The target is the mini-circle protein from Aeromicrobium.

Target sequence, possibly a single domain: MSLPEPHDALTDPAARIVDYLDFFRAEVRRQTGDLPDGLLHQVVVPSGWTIPQLVEHLVHMERRWVVWGFLGEQVPLPDADRDADDRWVTDRPLDVLLDALDEGGRRTADVVDQHGPYERARTGGMFGENDELPTLLGILFHVMQEHARHAGHLDIVRELLDGTTGED

Starting nanobody (VHH) binder, numbered sequentially along the chain: QVQLVESGGGLVQAGGSLRLSCAASGSISSSDTMGWYRQAPGKQRELVATIKWPGYKRYADSVKGRFTISRDNAKNTVYLQMNSLKPEDTAVYYCRHRRDGLLETTLYWGQGTQVTVSS

The predicted pose of the binder on its target:
Amino acid sequence: MSLPEPHDALTDPAARIVDYLDFFRAEVRRQTGDLPDGLLHQVVVPSGWTIPQLVEHLVHMERRWVVWGFLGEQVPLPDADRDADDRWVTDRPLDVLLDALDEGGRRTADVVDQHGPYERARTGGMFGENDELPTLLGILFHVMQEHARHAGHLDIVRELLDGTTGED
Amino acid sequence: QVQLVESGGGLVQAGGSLRLSCAASGSISSSDTMGWYRQAPGKQRELVATIKWPGYKRYADSVKGRFTISRDNAKNTVYLQMNSLKPEDTAVYYCRHRRDGLLETTLYWGQGTQVTVSS
């Protein structure tokens, strides 16, 4: 099911970013959910990634920046979406990954509900005491651009696989 | 295209420190991933550290707590501060620039700089 693109009714920039993230997550689910396994695991780009690997990356990317980064909480295997050569990897089926993506999104929304956009990230996770600490808003911009950029990559890969277009 | 020039390698005694620099030129994006890899004789090239904006850093377990990666975007330069060096750190160290595109991931490599840690 496709969510409508967010409208310009919100003045809170963090809340607007959360609406865009929900929009992009819905697009990822819509563009991937009906692919048969034979196409789902097919590599059609020279960079060598598959759709499940892209989704695994989005799941870990958001968790790294929001939970491990902004909240400073310990997360298990924060880089498990990548191998030693920084290539995307996954061993999880797509339906598990899509549910994890949505769960990560609910966690991000909760963080935005409870923290101001200019609050600095905590140490203890991704950031150490000697790092410059980004704001929540800065982290949200990074997370949003990753989702947007990879949704665009997904649209092209889907078209290459079976001719389906994303934005019409 | 991206060109990478490493500097700062050399011979150092165990327990010592070195700082590697990697200057990048050409079409550079602040969102690209920069990093350091190393290759010891007879071994495969392995990750040492990477950095991505706004300061996300990744380290190999073998160097965590001893090495620090940093980036000066104004100079398009990435640094690797290597402290408490061990003979096992002896390798050729390569700078890598990674750009993820729609159809391909592009990796640019420097020529490498030798680090030798004597016991």

All structures and binding effects described here are computational predictions rather than measurements.

The first candidate carries p.Thr50Val in the binder's CDR2 and is a poorer predicted binder than the starting design. Valine replaces the threonine hydroxyl with a methyl group, but neither design is placed reliably on the target, so contacts cannot explain the loss. The starting sequence remains the working design.

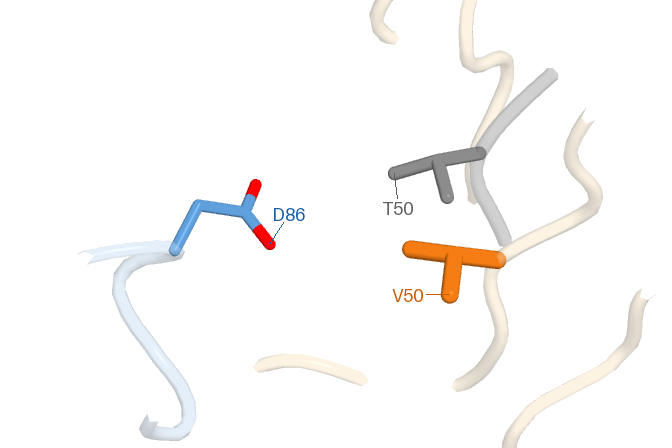
The p.Thr50Val swap is shown with target Asp86; in close-ups the old side chain is gray, the new one orange and target residues blue. Only one of the repeated predictions is pictured each time, with dashes for its possible hydrogen bonds; some don't hold up in repeat predictions, and the text doesn't count them.

Combining p.Tyr56Leu in CDR2 with p.Arg98Asp and p.Leu102Ser in CDR3 gives a predicted loss. The swaps remove an aromatic ring, reverse a charge and make a hydrophobic position polar. The binding geometry is still uncertain, and their effects cannot be separated.

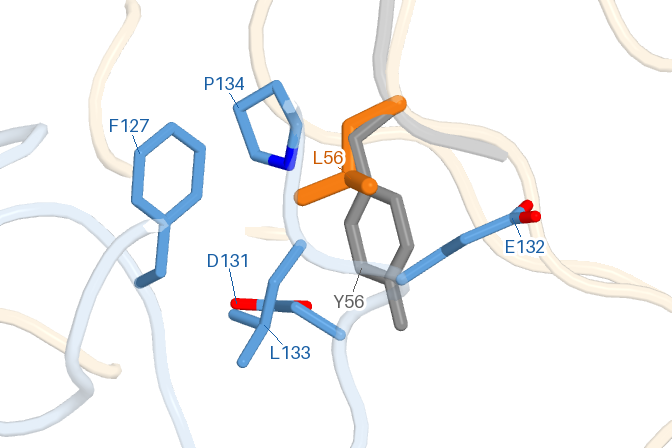
The p.Tyr56Leu swap is shown with target Phe127 and Asp131 to Pro134, with the old binder laid onto the new pose.

The CDR3 swap p.Leu102Gly is favored by the calculation. The binder now adopts a defined position, in which the Gly102 backbone hydrogen-bonds to target Ser47 and Trp49. Glycine has no side chain and tolerates unusual backbone angles, which may let the loop approach more closely than leucine allows. This candidate becomes the working design.

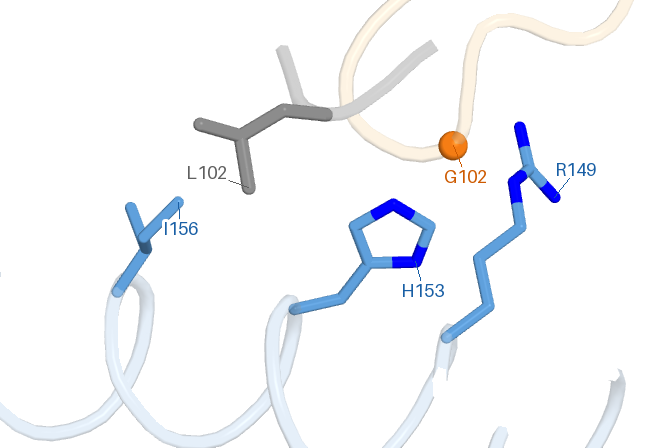
The p.Leu102Gly swap is shown with target Arg149, His153 and Ile156.

In CDR2, p.Tyr56Arg produces a large predicted loss. In the working design, binder Tyr56 lies against target Arg64, Trp68 and Asp79 and hydrogen-bonds to Asp79; with arginine, the binder cannot be placed reliably. Arginine could in principle pair with Asp79, but it lacks the aromatic ring and would bring a positive charge close to Arg64.

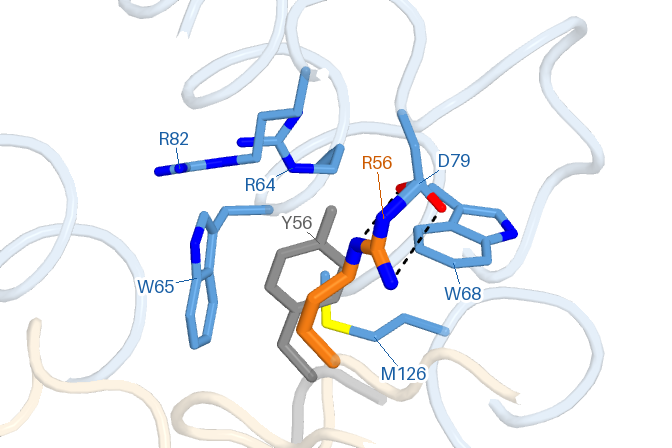
The p.Tyr56Arg swap is shown with target Arg64, Trp65, Trp68, Asp79, Arg82 and Met126.

A candidate with p.Arg98Trp in CDR3 is strongly disfavored by the calculation. Binder Arg98 rests against target Asp86, whereas the tryptophan variant has no well-defined binding geometry. Losing a positive charge beside an acidic residue might matter in this background, although no salt bridge is modelled there. Gly102 remains the only change carried forward.

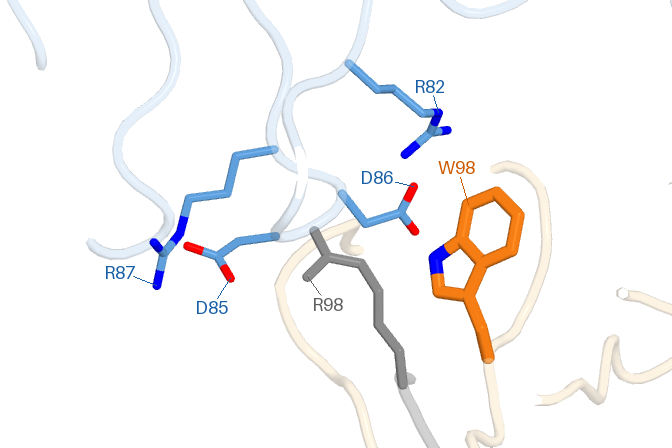
The p.Arg98Trp swap is shown with target Arg82, Asp85, Asp86 and Arg87.

Together, the CDR3 swaps p.Arg98Trp, p.Glu104Leu and p.Leu107Asp yield a predicted gain. Binder Trp98 keeps the contact with target Asp86 and adds a hydrogen bond to it. Glu104 lay against target Pro46, while Leu104 only grazes Ser47, and neither residue at binder position 107 makes a lasting contact. Elsewhere, binder Tyr56 reaches target Met126, binder Leu103 leaves target Val45, and binder Arg99 comes to rest against the like-charged target Arg149.

Since p.Arg98Trp alone is disfavored, the gain depends on at least one of its companions, perhaps through a change in how the loop sits. No single swap can be credited, and all three enter the working design.

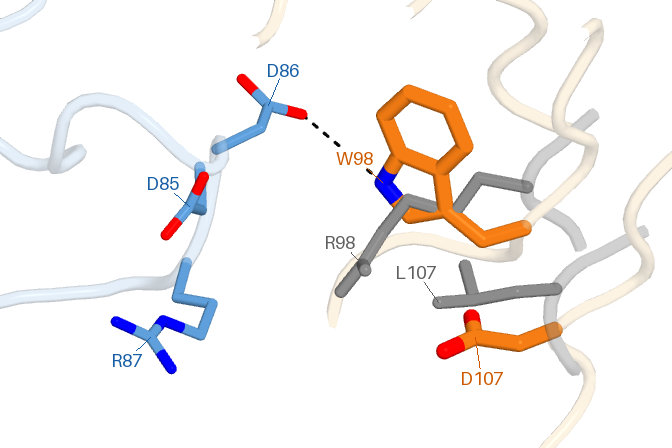
The p.Arg98Trp and p.Leu107Asp swaps are shown with target Asp85, Asp86 and Arg87.

With p.Ser31Thr in CDR1, predicted binding is essentially unchanged. Neither serine nor threonine engages the target consistently, so the extra methyl group probably has little to act on. The working design keeps Ser31.

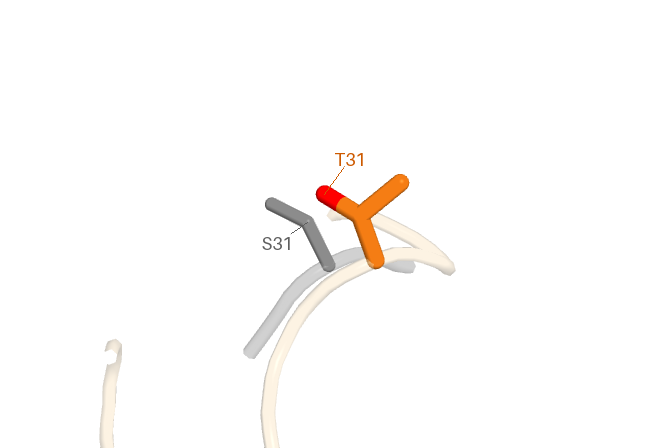
The p.Ser31Thr swap is shown, with no target residue close enough to be drawn.

The next candidate joins p.Thr50Glu and p.Tyr56Phe in CDR2 with p.Arg96Lys in CDR3, and it is a much poorer predicted binder. In the working design, binder Thr50 and Arg96 brush target Asp86 and Asp85, respectively. Binder Tyr56 hydrogen-bonds to target Arg64 and Asp79 and also nestles against Trp65, Trp68 and Met126. The variant loses this defined arrangement. Phenylalanine lacks the tyrosine hydroxyl, and Glu50 would put a negative charge near Asp86; either could contribute.

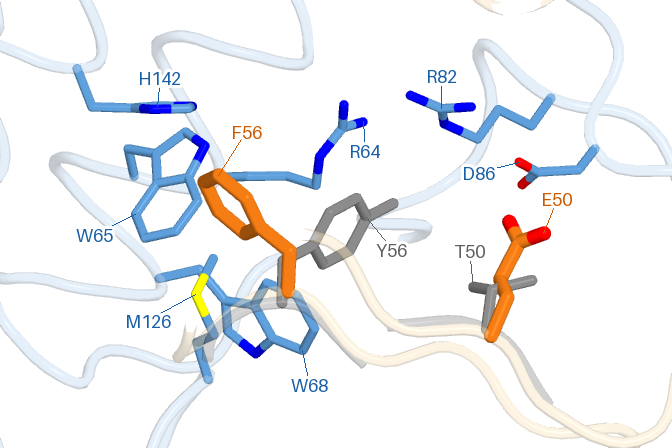
The p.Tyr56Phe and p.Thr50Glu swaps are laid onto the earlier design's pose, with target residues including Arg64, Trp65, Trp68 and Asp86.

The CDR2 swaps p.Pro54Ile, p.Tyr56Ser and p.Arg58Lys together cause a large predicted loss. Before the change, binder Pro54 sits against target Trp65, Tyr56 occupies its aromatic-lined site, and Arg58 forms salt bridges with target Asp79 and Asp86 while lying alongside Arg82. Afterward, the binder's position is uncertain. Isoleucine removes proline's backbone constraint, serine is too small to stand in for a ring, and lysine keeps the charge but lacks the broad guanidinium group suited to bridging carboxylates. Their separate contributions are unknown.

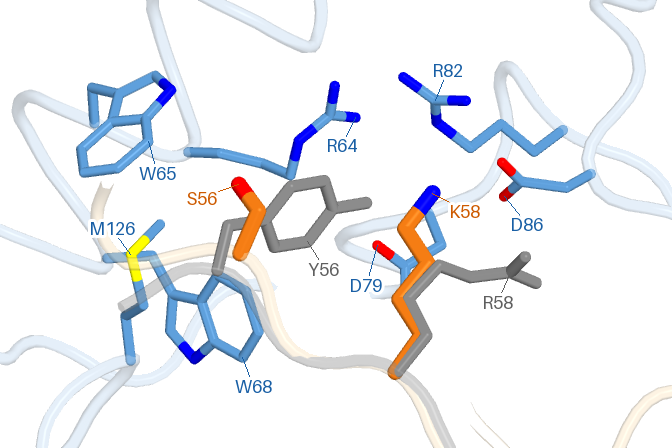
The p.Tyr56Ser and p.Arg58Lys swaps are laid onto the earlier design's pose, with target residues including Trp65, Trp68, Asp79 and Asp86.

The calculation disfavors p.Asp100Gln in CDR3. Binder Asp100 forms a salt bridge with target Arg82, hydrogen-bonds to Trp88 and uses its backbone to bond to Arg149. Gln100 retains only a packing contact with Trp88, and a new hydrogen bond from binder Arg96 to the backbone of target Asp85 does not offset the loss. The site appears to prefer a short, negatively charged side chain to a longer neutral amide.

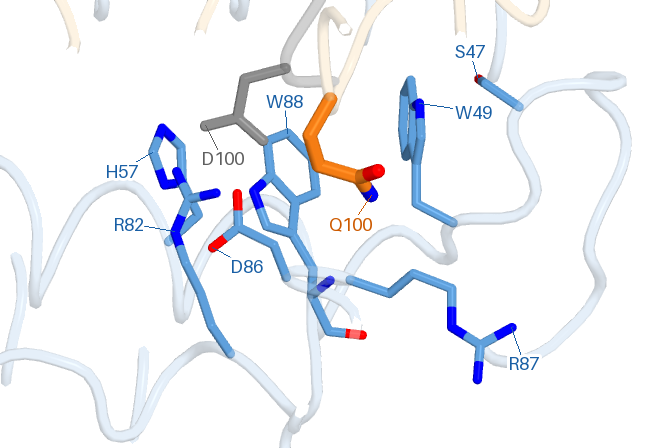
The p.Asp100Gln swap is shown with target residues including Arg82, Asp86 and Trp88.

For p.Arg58Tyr in CDR2, the result is a large predicted loss. Tyrosine cannot reproduce the salt bridges from binder Arg58 to target Asp79 and Asp86, and the model no longer settles on a binding position. As a lone swap, it supports the inference that this acidic patch needs a positively charged partner.

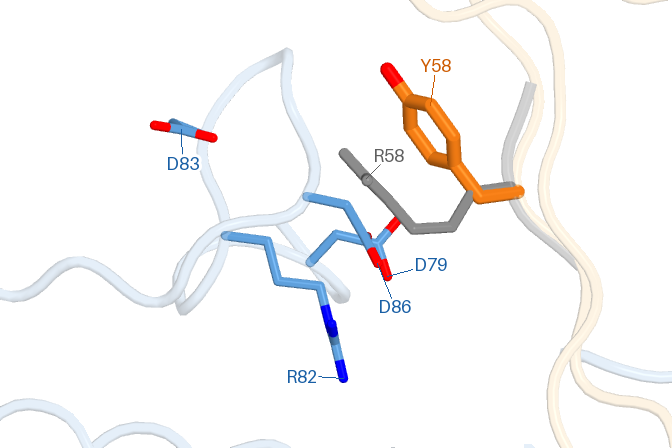
The p.Arg58Tyr swap is laid onto the earlier design's pose, with target Asp79, Arg82, Asp83 and Asp86.

Introducing p.Tyr56Asn in CDR2 with p.Arg99Ser and p.Gly101Arg in CDR3 makes a much poorer predicted binder. The working design has the extensive Tyr56 contacts, Arg99 against target Arg149, and a hydrogen bond from the Gly101 backbone to target His153; the variant has no dependable placement. Serine would remove a clash of like charges, but asparagine gives up the aromatic surface, and arginine may crowd a spot where the backbone meets the target. The combination does not reveal which effect dominates.

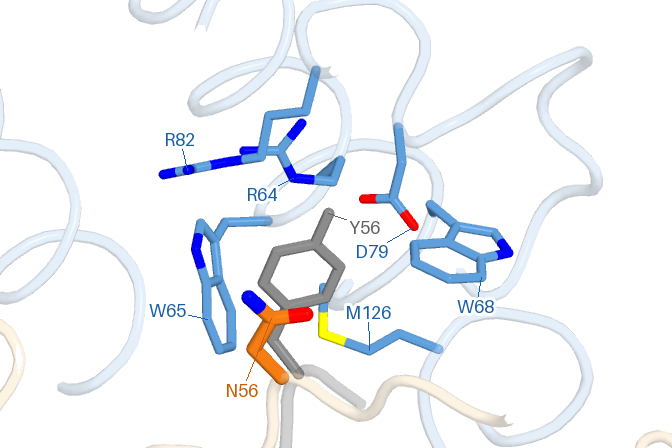
The p.Tyr56Asn swap is shown with target Arg64, Trp65, Trp68, Asp79, Arg82 and Met126.

A single CDR3 swap, p.Leu103Ser, is strongly disfavored by the calculation. Binder Leu103 fits against target His153 and Ile156, whereas Ser103 makes only slight contact with Arg149. Binder Pro54 gains a contact with target Phe127, which does not compensate. The likely cost is the loss of a nonpolar side chain large enough to cover this part of the target helix.

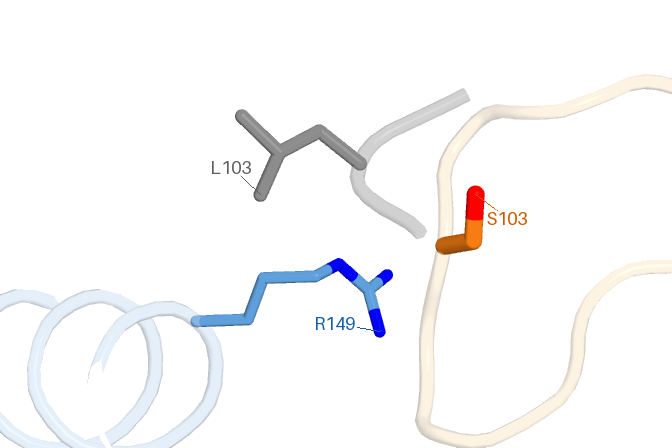
The p.Leu103Ser swap is shown with target Arg149, with the old binder laid onto the new pose.

Pairing the reversions p.Trp98Arg and p.Leu104Glu with p.Gly102Phe, all in CDR3, leads to a large predicted loss. With the binder's position unresolved, the contacts of Trp98 with target Asp86, of Leu104 with Ser47, and of the Gly102 backbone with Ser47 and Trp49 are no longer supported. Arg98 and Glu104 were both present in an earlier design with a defined geometry, so the bulky Phe102 is a plausible cause, though this candidate does not isolate it.

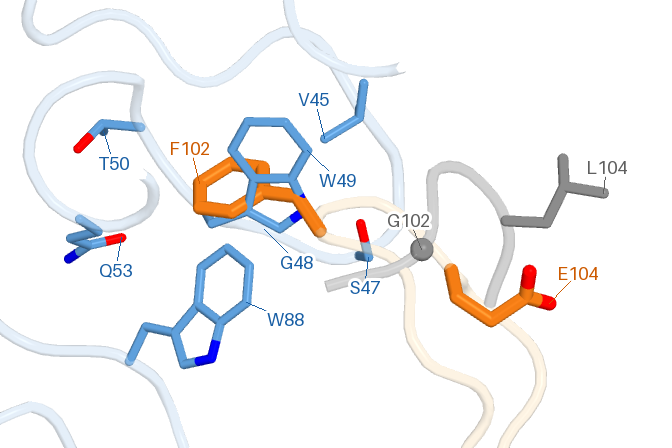
The p.Gly102Phe and p.Leu104Glu swaps are laid onto the earlier design's pose, with target residues including Val45, Ser47, Trp49 and Trp88.

The candidate bearing p.Gly55Trp in CDR2 is a poorer predicted binder. Binder Gly55 only skims target Trp65, Met126 and Phe127, while Trp55 presses against Trp65, Phe127 and Pro134 and hydrogen-bonds to the Glu132 backbone. Binder Arg96 also gains a bond to the backbone of target Asp85, but binder Tyr56 loses its contact with target Met126. The added contacts do not explain the outcome; the large ring may disturb the neighboring tyrosine or strain a turn that suits glycine.

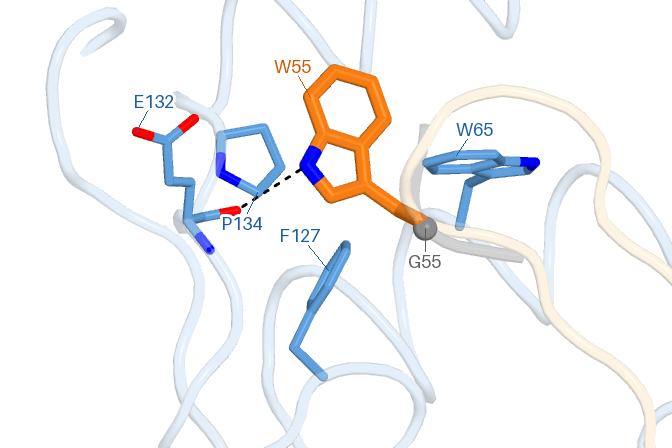
The p.Gly55Trp swap is shown with target Trp65, Phe127, Glu132 and Pro134.

When p.Ser31Ile in CDR1 accompanies p.Trp98Arg and p.Gly102Leu in CDR3, the predicted loss is large. Binder Ser31 has no steady contact to lose, but Trp98 bonds to target Asp86 and Gly102 to Ser47 and Trp49, and the variant cannot be positioned with confidence. The starting design, which also has Leu102, shares this uncertainty. Crowding at that position is a reasonable inference, although the other swaps may contribute.

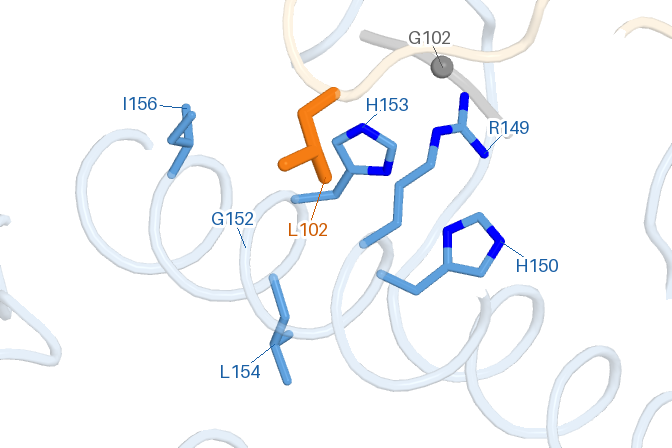
The p.Gly102Leu swap is laid onto the earlier design's pose, with target residues including Arg149, His150, His153 and Ile156.

On its own, p.Gly102Phe in CDR3 is heavily disfavored by the calculation. The defined geometry disappears, and with it the backbone hydrogen bonds from binder Gly102 to target Ser47 and Trp49. This swap is therefore enough to cause a large loss, consistent with a site that has little room for a side chain or needs glycine's flexibility.

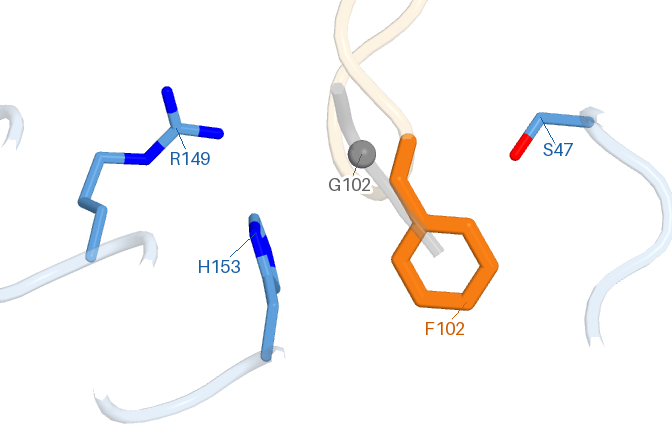
The p.Gly102Phe swap is shown with target Ser47, Arg149 and His153.

Reversing a CDR3 charge with p.Arg99Glu gives a better predicted binder. Binder Arg99 lies against target Arg149, placing positive charges side by side. Glu99 preserves the packing and forms a salt bridge with Arg149, so the gain probably comes from turning repulsion into attraction. The swap is carried into the working design.

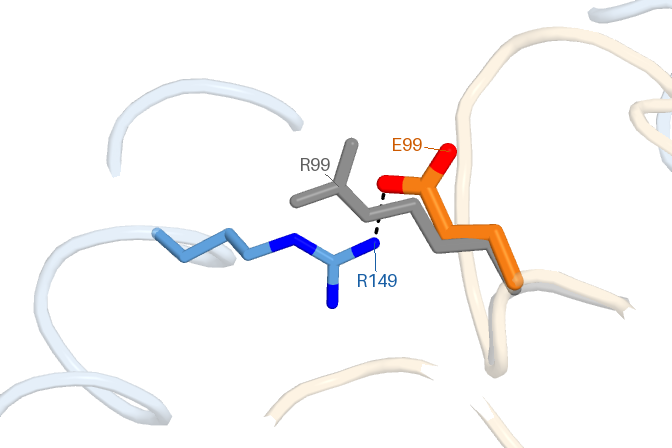
The p.Arg99Glu swap is shown with target Arg149.

This last candidate is the best overall. It differs from the start by p.Arg98Trp, p.Arg99Glu, p.Leu102Gly, p.Glu104Leu and p.Leu107Asp, all in CDR3. It is a far better predicted binder than the starting design, although confidence in the modelled interface is only moderate.

Final sequence: QVQLVESGGGLVQAGGSLRLSCAASGSISSSDTMGWYRQAPGKQRELVATIKWPGYKRYADSVKGRFTISRDNAKNTVYLQMNSLKPEDTAVYYCRHWEDGGLLTTDYWGQGTQVTVSS

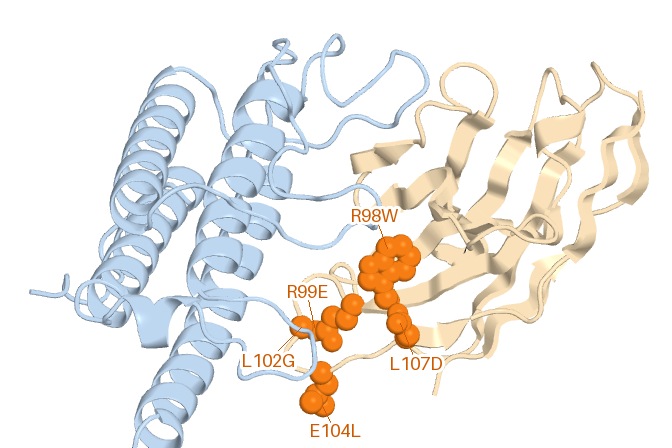
The whole final complex is shown with the target in pale blue, the binder in pale orange and the side chains that differ from the start as orange spheres.

Against this target, the predictions favor an interface carried by CDR2 and CDR3. In CDR2, they favor tyrosine at binder position 56, with its ring among target Arg64, Trp65, Trp68 and Met126 and a hydrogen bond to Asp79. They also favor arginine at position 58, bridging target Asp79 and Asp86. Binder Lys52 and Lys57 add salt bridges to target Asp86 and Asp131, though neither was varied.

In CDR3, the predictions favor acidic side chains at binder positions 99 and 100, facing target Arg149 and Arg82. Glycine at 102 presents its backbone to target Ser47 and Trp49, Gly101 does likewise to His153, and a hydrophobic leucine at 103 covers target His153 and Ile156. Binder Trp98, against target Asp86, is favored only in the company of Leu104 and Asp107. The calculation argues against bulk at binder positions 55 and 102, replacing Tyr56, neutralizing position 58 or 100, a small polar residue at 103, and a positive charge facing target Arg149.